# Editing a minibinder against DNA-deoxyinosine glycosylase

The starting design is a helical minibinder of 74 residues that lies across several surface loops of its target, a DNA-deoxyinosine glycosylase from the Terrabacteria group.

Target sequence, possibly a single domain: MKNRQSHGFPPFFFPDSSVLILGSFPSVKSREEGFYYANPLNRFYKVLSGVYGEEEPKTLPQKKDFLRRHHIALSDAIDVCEIENSSDSTISEVTPMDFAPIFKAAKIEKVICNGKAAATYFFKFNQKLPGISYFCLPSTSSANAACSLSKLVAAYSSALI

Starting design: NIAEELDKMIDEYIEQAPKMNEEQVLERVKQVYHALRKAHKKGLLSDRGEDFFKDLSDNLIALVTPEEYEEINN

In silico complex, binder last:
Amino acid sequence: MKNRQSHGFPPFFFPDSSVLILGSFPSVKSREEGFYYANPLNRFYKVLSGVYGEEEPKTLPQKKDFLRRHHIALSDAIDVCEIENSSDSTISEVTPMDFAPIFKAAKIEKVICNGKAAATYFFKFNQKLPGISYFCLPSTSSANAACSLSKLVAAYSSALI
Amino acid sequence: NIAEELDKMIDEYIEQAPKMNEEQVLERVKQVYHALRKAHKKGLLSDRGEDFFKDLSDNLIALVTPEEYEEINN
Repeated sequence: MKNRQSHGFPPFFFPDSSVLILGSFPSVKSREEGFYYANPLNRFYKVLSGVYGEEEPKTLPQKKDFLRRHHIALSDAIDVCEIENSSDSTISEVTPMDFAPIFKAAKIEKVICNGKAAATYFFKFNQKLPGISYFCLPSTSSANAACSLSKLVAAYSSALI
Repeated sequence: NIAEELDKMIDEYIEQAPKMNEEQVLERVKQVYHALRKAHKKGLLSDRGEDFFKDLSDNLIALVTPEEYEEINN
């Protein structure tokens, strides 16, 4: 049986956000908490703290302040999808996220896809815009544990700094 | 129980994968993927397990051809 899942919380951005970082679809933990990268197994905040040489933010206010200070917007490529418990595929029937609110309200200069799946879904439904640089970087998820924290920090530094 | 065993398998993978070469990682990913997929199809995964299974599936899809992915799921 297929179960419909919605992203369930808004994108995070400010008018001075210059970098948009995208995953594919939020974790169960992120949907429960209503904010990005709440899954303890995701190294996202640890990676970004390494990039900027700061302490890893732990609380939601700290995470929001960290992102705001570094001009980072967050969203995901998928708005709605279907998940099957009894079939081969975990995600199907994708409704893409609408990025118009972000691109209209902020002067995004860079789009970073967090992992190949995010890039695949993003570019399936979105074209590259003039004046924007696009990056596909290694996933910060611990499912990509073979990619070390130091390699992740190096890769994200190359795009963010 | 099964959820605890799968969580231990996930933790072991995360600890060991940085120490493996590419061939070892792919083989280990396939093993963990099969165990999680079996539990997923039965609705036996915790939220942590479901989140990890999704992320592992995304990584596996990026690593193999569509034909190889189908073979892994058969």

The binder's third helix makes most of the contacts, reaching the target around Ser24–Val28, Lys116–Ala117 and Ser141–Ala143. Its first helix rests against the target's Leu41 and Ser142–Ala146, while its second meets the loop from Glu84 to Asp88.

All structures and outcomes here come from computational predictions of the interface, not from measurements. Each trial edits the template, meaning the best design so far, and is compared with it.

## Trial 1: R37I

What happens when Arg37, in the binder's second helix, becomes isoleucine?

R37I is expected to hurt, so the template stays. Arginine forms a salt bridge with the target's Asp88, whereas isoleucine only grazes Ser87. The binder's Lys41 also loses a backbone hydrogen bond to the target's Asn85. A short, greasy side chain seems ill suited to this polar loop.

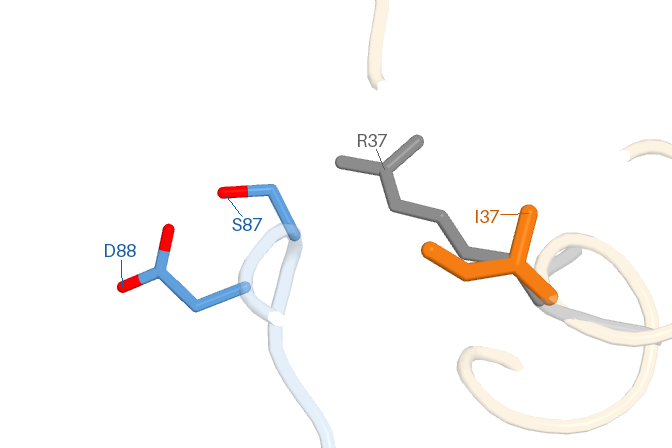
R37I near the target's Ser87 and Asp88, with the old side chain in gray, the new one in orange and target residues in blue. Here and below, any dashes link polar atoms that lie close in one sampled model; the description keeps to bonds found in a majority of the models.

## Trial 2: D55T

How does threonine compare with Asp55 in the third helix?

D55T is a much poorer predicted binder and is dropped. Aspartate hydrogen-bonds to the target's Ser141. The variant cannot be placed reliably on the target, so its contacts are unknown, but a neutral, branched side chain may be unable to stand in for the carboxylate.

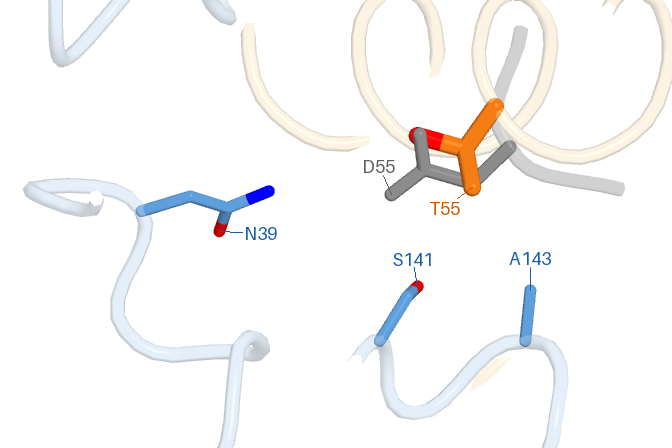
D55T overlaid on the template's pose, with the target's Asn39, Ser141 and Ala143.

## Trial 3: Y13N and D47K

What comes of pairing Y13N in the first helix with D47K in the third?

The pair underperforms badly in silico and is not kept. Tyr13 rests on the target's Ala143 and hydrogen-bonds to its backbone, while Asp47 touches Val28 near the like-charged Glu32. Lysine might seem a natural partner for that glutamate, but the variant's position on the target is too uncertain to tell. Neither edit can be blamed alone.

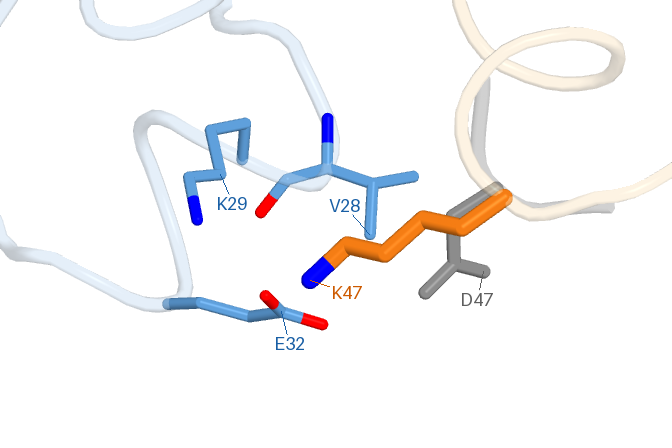
D47K overlaid on the template's pose, with the target's Val28, Lys29 and Glu32.

## Trial 4: D58E

What does lengthening Asp58 in the third helix by one carbon do?

D58E is expected to enhance affinity and joins the template. Glutamate keeps aspartate's contact with the target's Ala117 and adds a hydrogen bond to Ser24. The extra length probably brings the same acidic group within reach of the serine's hydroxyl.

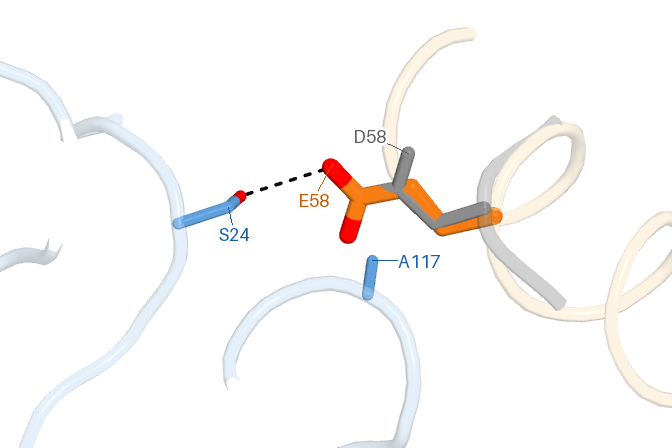
D58E with the target's Ser24 and Ala117.

## Trial 5: Y13F

What if Tyr13 keeps its ring and loses its hydroxyl?

Y13F makes little predicted difference, and tyrosine stays. Phenylalanine still lies against the target's Ala143 but lacks the hydrogen bond to its backbone, suggesting that this bond contributes little.

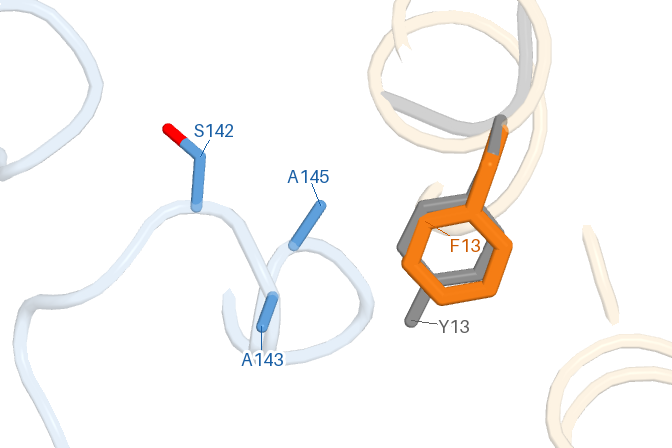
Y13F with the target's Ser142, Ala143 and Ala145.

## Trial 6: N59L and I61F

How do N59L and I61F, both in the third helix, fare together?

This variant outperforms the template in silico and replaces it. Leu59 trades asparagine's hydrogen bond with the backbone of the target's Ala143 for packing against Asn144. Ile61 has no consistent partner, but Phe61 reaches the target's Lys116, Ala117 and Thr120. Meanwhile, the binder's His40 loses contact with the target's Asn85.

A broad ring suits the nonpolar parts of that helical patch and may extend the interface, although the two edits cannot be credited separately.

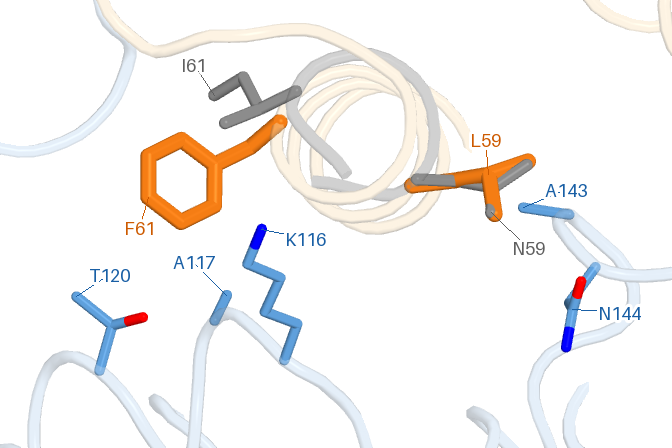
N59L and I61F with the target's Lys116, Ala117, Thr120, Ala143 and Asn144.

## Trial 7: I14A and R37Q

What is the effect of I14A in the first helix alongside R37Q in the second?

Together they are expected to reduce affinity sharply, and both are discarded. Ile14 nestles against the target's Leu41 and Ser142, while alanine merely brushes Ala145. Gln37 gives up the salt bridge to the target's Asp88 and finds no lasting replacement. Either loss, or both, could explain the result.

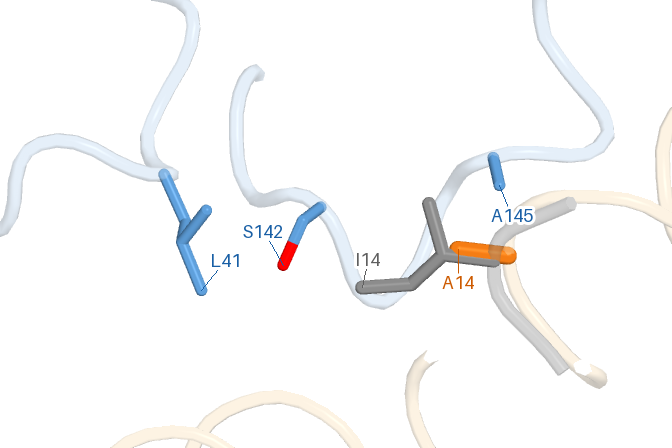
I14A with the target's Leu41, Ser142 and Ala145.

## Trial 8: L59W and N73R

How does the design respond to L59W in the third helix and N73R in the fourth?

It becomes a far poorer predicted binder, so neither edit is kept. Both residues retain their contacts and add hydrogen bonds, Trp59 to the target's Asn144 and Arg73 to the backbone of Asp88. Elsewhere, however, Ile14 leaves the target's Leu41, Asp47 leaves Val28, and Lys54 loses its bond to Ser24. The added bulk may shift the binder, at a cost that new contacts by its Ile14 and Phe52 do not repay.

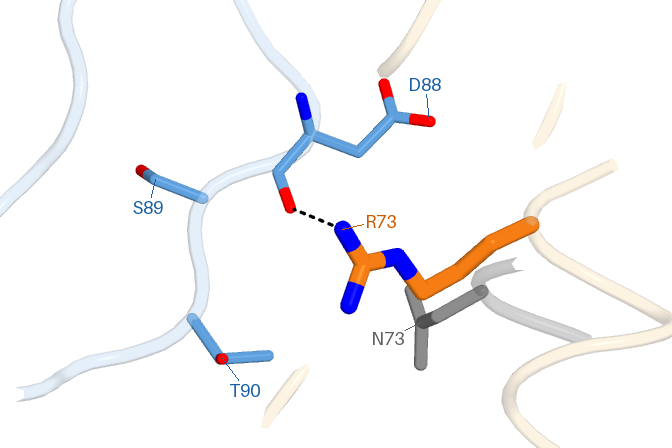
N73R with the target's Asp88, Ser89 and Thr90.

## Trial 9: D51V

What follows from putting valine in place of Asp51 in the third helix?

D51V underperforms in silico and is set aside. Aspartate sits against the target's Ser27 and hydrogen-bonds to the backbone of Val28 and Lys29, at the start of a helix, where exposed amide groups welcome a carboxylate. Valine cannot make these bonds and touches Asn39 instead. The binder's Ile14, Asp47 and Lys54 lose the same contacts as in trial 8, suggesting that Asp51 helps seat the binder.

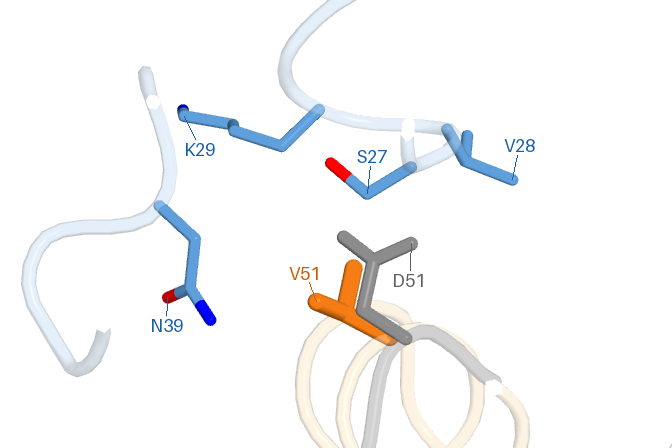
D51V with the target's Ser27, Val28, Lys29 and Asn39.

## Trial 10: I14K

How does lysine do at position 14 of the first helix?

I14K is expected to hurt, and isoleucine remains. Lysine still touches the target's Ser142 and reaches Ala145, but it misses Leu41, as alanine does. That leucine appears to favor a sizable hydrophobic partner.

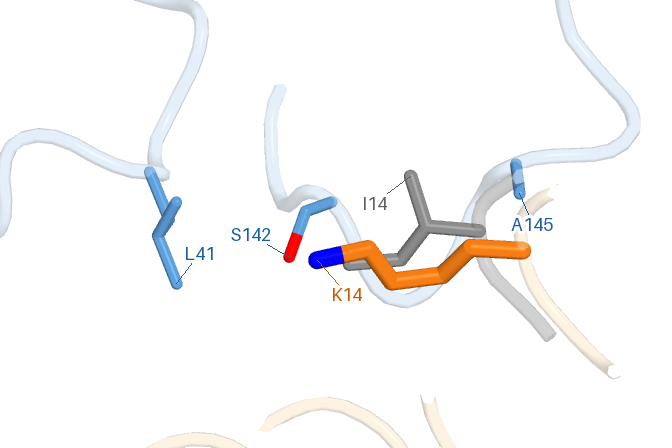
I14K with the target's Leu41, Ser142 and Ala145.

## Trial 11: K54R

What changes when Lys54 in the third helix becomes arginine?

K54R performs about the same in silico, so lysine stays. Both pack against the target's Phe25 and hydrogen-bond to its backbone. Arginine exchanges the bond to Ser24 for one to the backbone of Pro26 and approaches the positive Arg31. These differences seem to balance out.

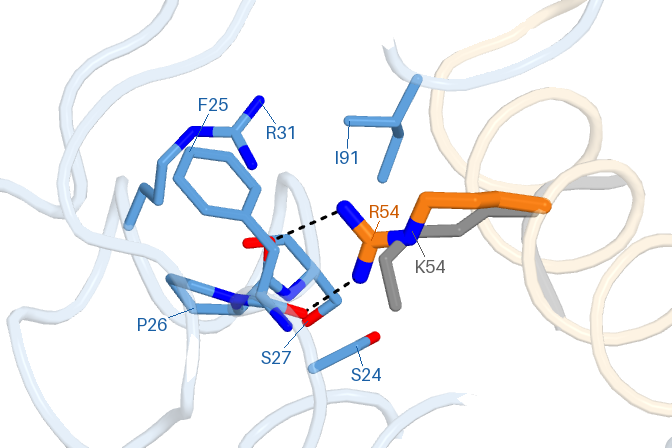
K54R with the target's Ser24, Phe25, Pro26 and Arg31.

## Trial 12: Y33F and L59I

Where do Y33F in the second helix and L59I in the third leave the design?

It is a comparable predicted binder, and the template is unchanged. Tyr33 only skims the target's Asp88, so little is lost when phenylalanine makes no regular contact. Ile59 keeps leucine's packing on the target's Asn144 and adds Ala143, with no evident gain for the pair.

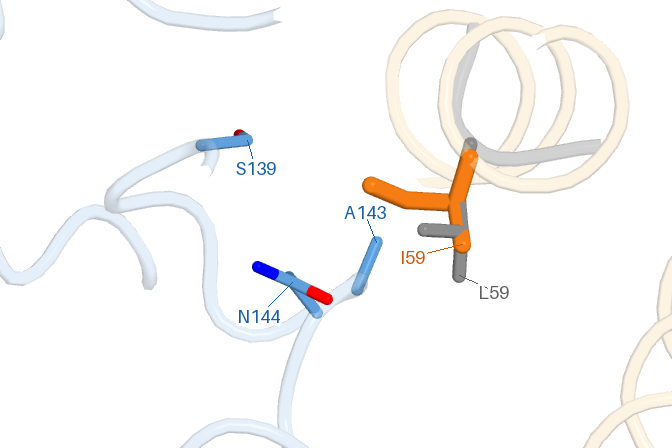
L59I with the target's Ser139, Ala143 and Asn144.

## Trial 13: R37K

What about lysine for Arg37 in the second helix?

R37K is expected to leave affinity much as it is, and arginine stays. Lysine gives up the salt bridge with the target's Asp88 but packs against Ser87 and hydrogen-bonds to its backbone. Isoleucine and glutamine make no such bond, so a long, positive side chain that engages this loop may matter more than the particular salt bridge.

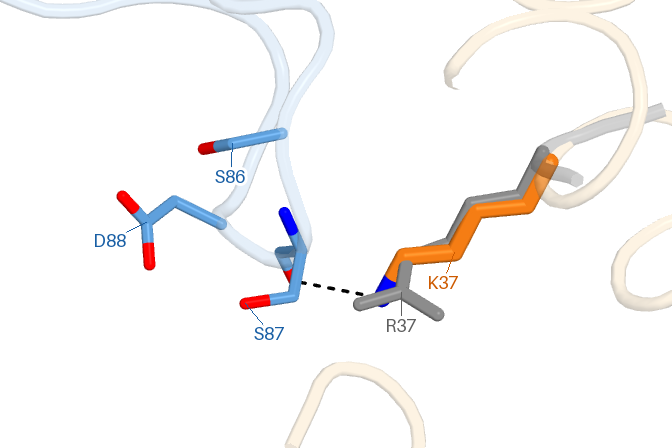
R37K with the target's Ser86, Ser87 and Asp88.

## Trial 14: H40R

What does arginine do in place of His40 in the second helix?

H40R is expected neither to help nor to hurt, and is not adopted. Histidine lightly touches the target's Ile83, Glu84 and Thr90. Arginine lies against Asn85 and hydrogen-bonds to the backbone of Glu84 and Asn85. The contacts do not explain why this brings no gain.

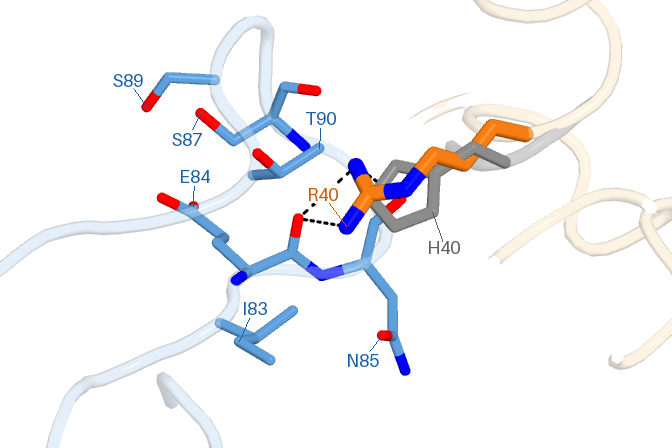
H40R with the target's Ile83, Glu84, Asn85 and Thr90.

## Trial 15: Y33R

How does a positive charge fare at position 33 of the second helix?

Y33R roughly matches the template in silico and is not carried forward. Tyrosine is at the fringe of the target's Asp88, and arginine forms no stable contact despite its opposite charge. The binder's Phe52 picks up the target's Leu41 and Ser142 without clear benefit.

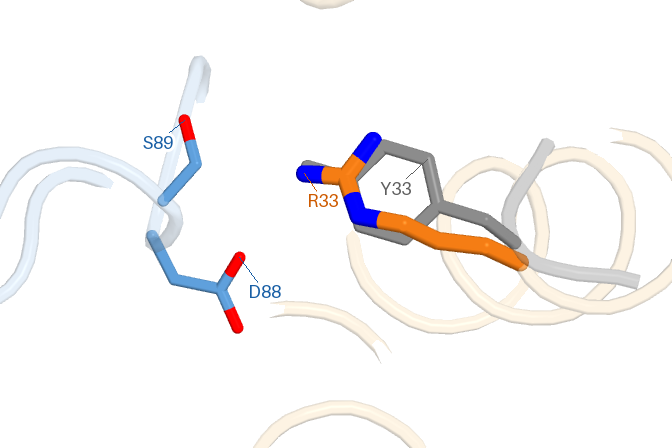
Y33R with the target's Asp88 and Ser89.

## Trial 16: N74Q

What if the binder's C-terminal Asn74 becomes glutamine?

N74Q has no clear effect on predicted affinity, so asparagine remains. Either amide makes only glancing contact with the target's Asp88, which probably leaves little to gain or lose.

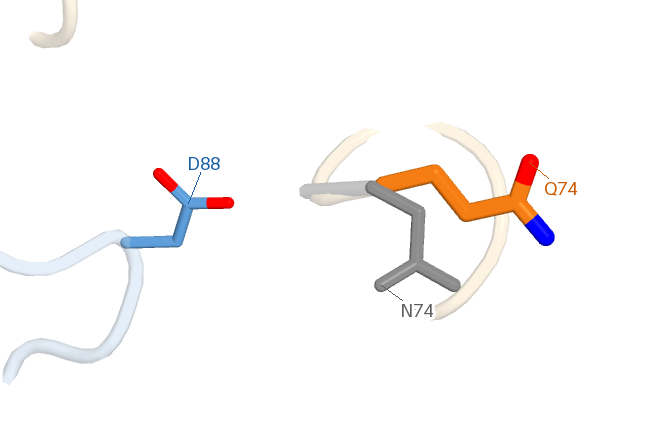
N74Q with the target's Asp88.

## Trial 17: K41N

How does asparagine compare with Lys41 in the second helix?

K41N is a similar predicted binder, and lysine stays. In the template, lysine rests on the target's Ser86 and forms a salt bridge with Asp88. Asparagine keeps the Ser86 contact and hydrogen-bonds to its backbone, which may offset the lost bridge.

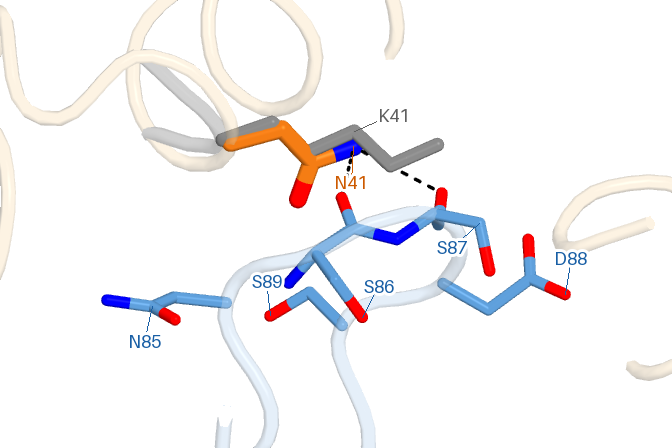
K41N with the target's Ser86, Ser87 and Asp88.

## The final design

The best design is the template from trial 6, carrying D58E, N59L and I61F. It is a much better predicted binder than the starting design, and its interface is modelled with confidence.

Final sequence: NIAEELDKMIDEYIEQAPKMNEEQVLERVKQVYHALRKAHKKGLLSDRGEDFFKDLSELLFALVTPEEYEEINN

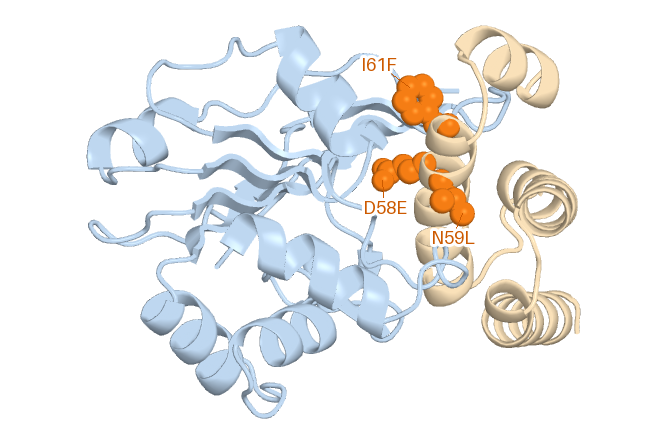
The whole final complex, with the target in pale blue, the binder in pale orange and the side chains that differ from the start as orange spheres.

## What this target wants from a binder

The predictions favor a third helix that offers carboxylates to the target's hydroxyl and backbone groups: Asp51 for Val28 and Lys29, Asp55 for Ser141, and the longer Glu58 for Ser24. Either lysine or arginine at 54 suits the target's Phe25.

They also favor nonpolar packing around those bonds, with Ile14 on the target's Leu41, an aromatic ring at 13 on Ala143, and the combination of a medium-sized aliphatic residue at 59 on Asn144 with Phe61 on Lys116, Ala117 and Thr120. Facing the target's Ser87 and Asp88, position 37 does best with arginine or lysine. Positions 33, 40, 41 and 74 tolerate the edits tried.

The predictions argue against short, branched replacements at 37, 51 or 55, lysine at 14, and the pairs Y13N with D47K, I14A with R37Q, and L59W with N73R. An added hydrogen bond does not guarantee a better predicted binder, especially when established contacts are lost elsewhere.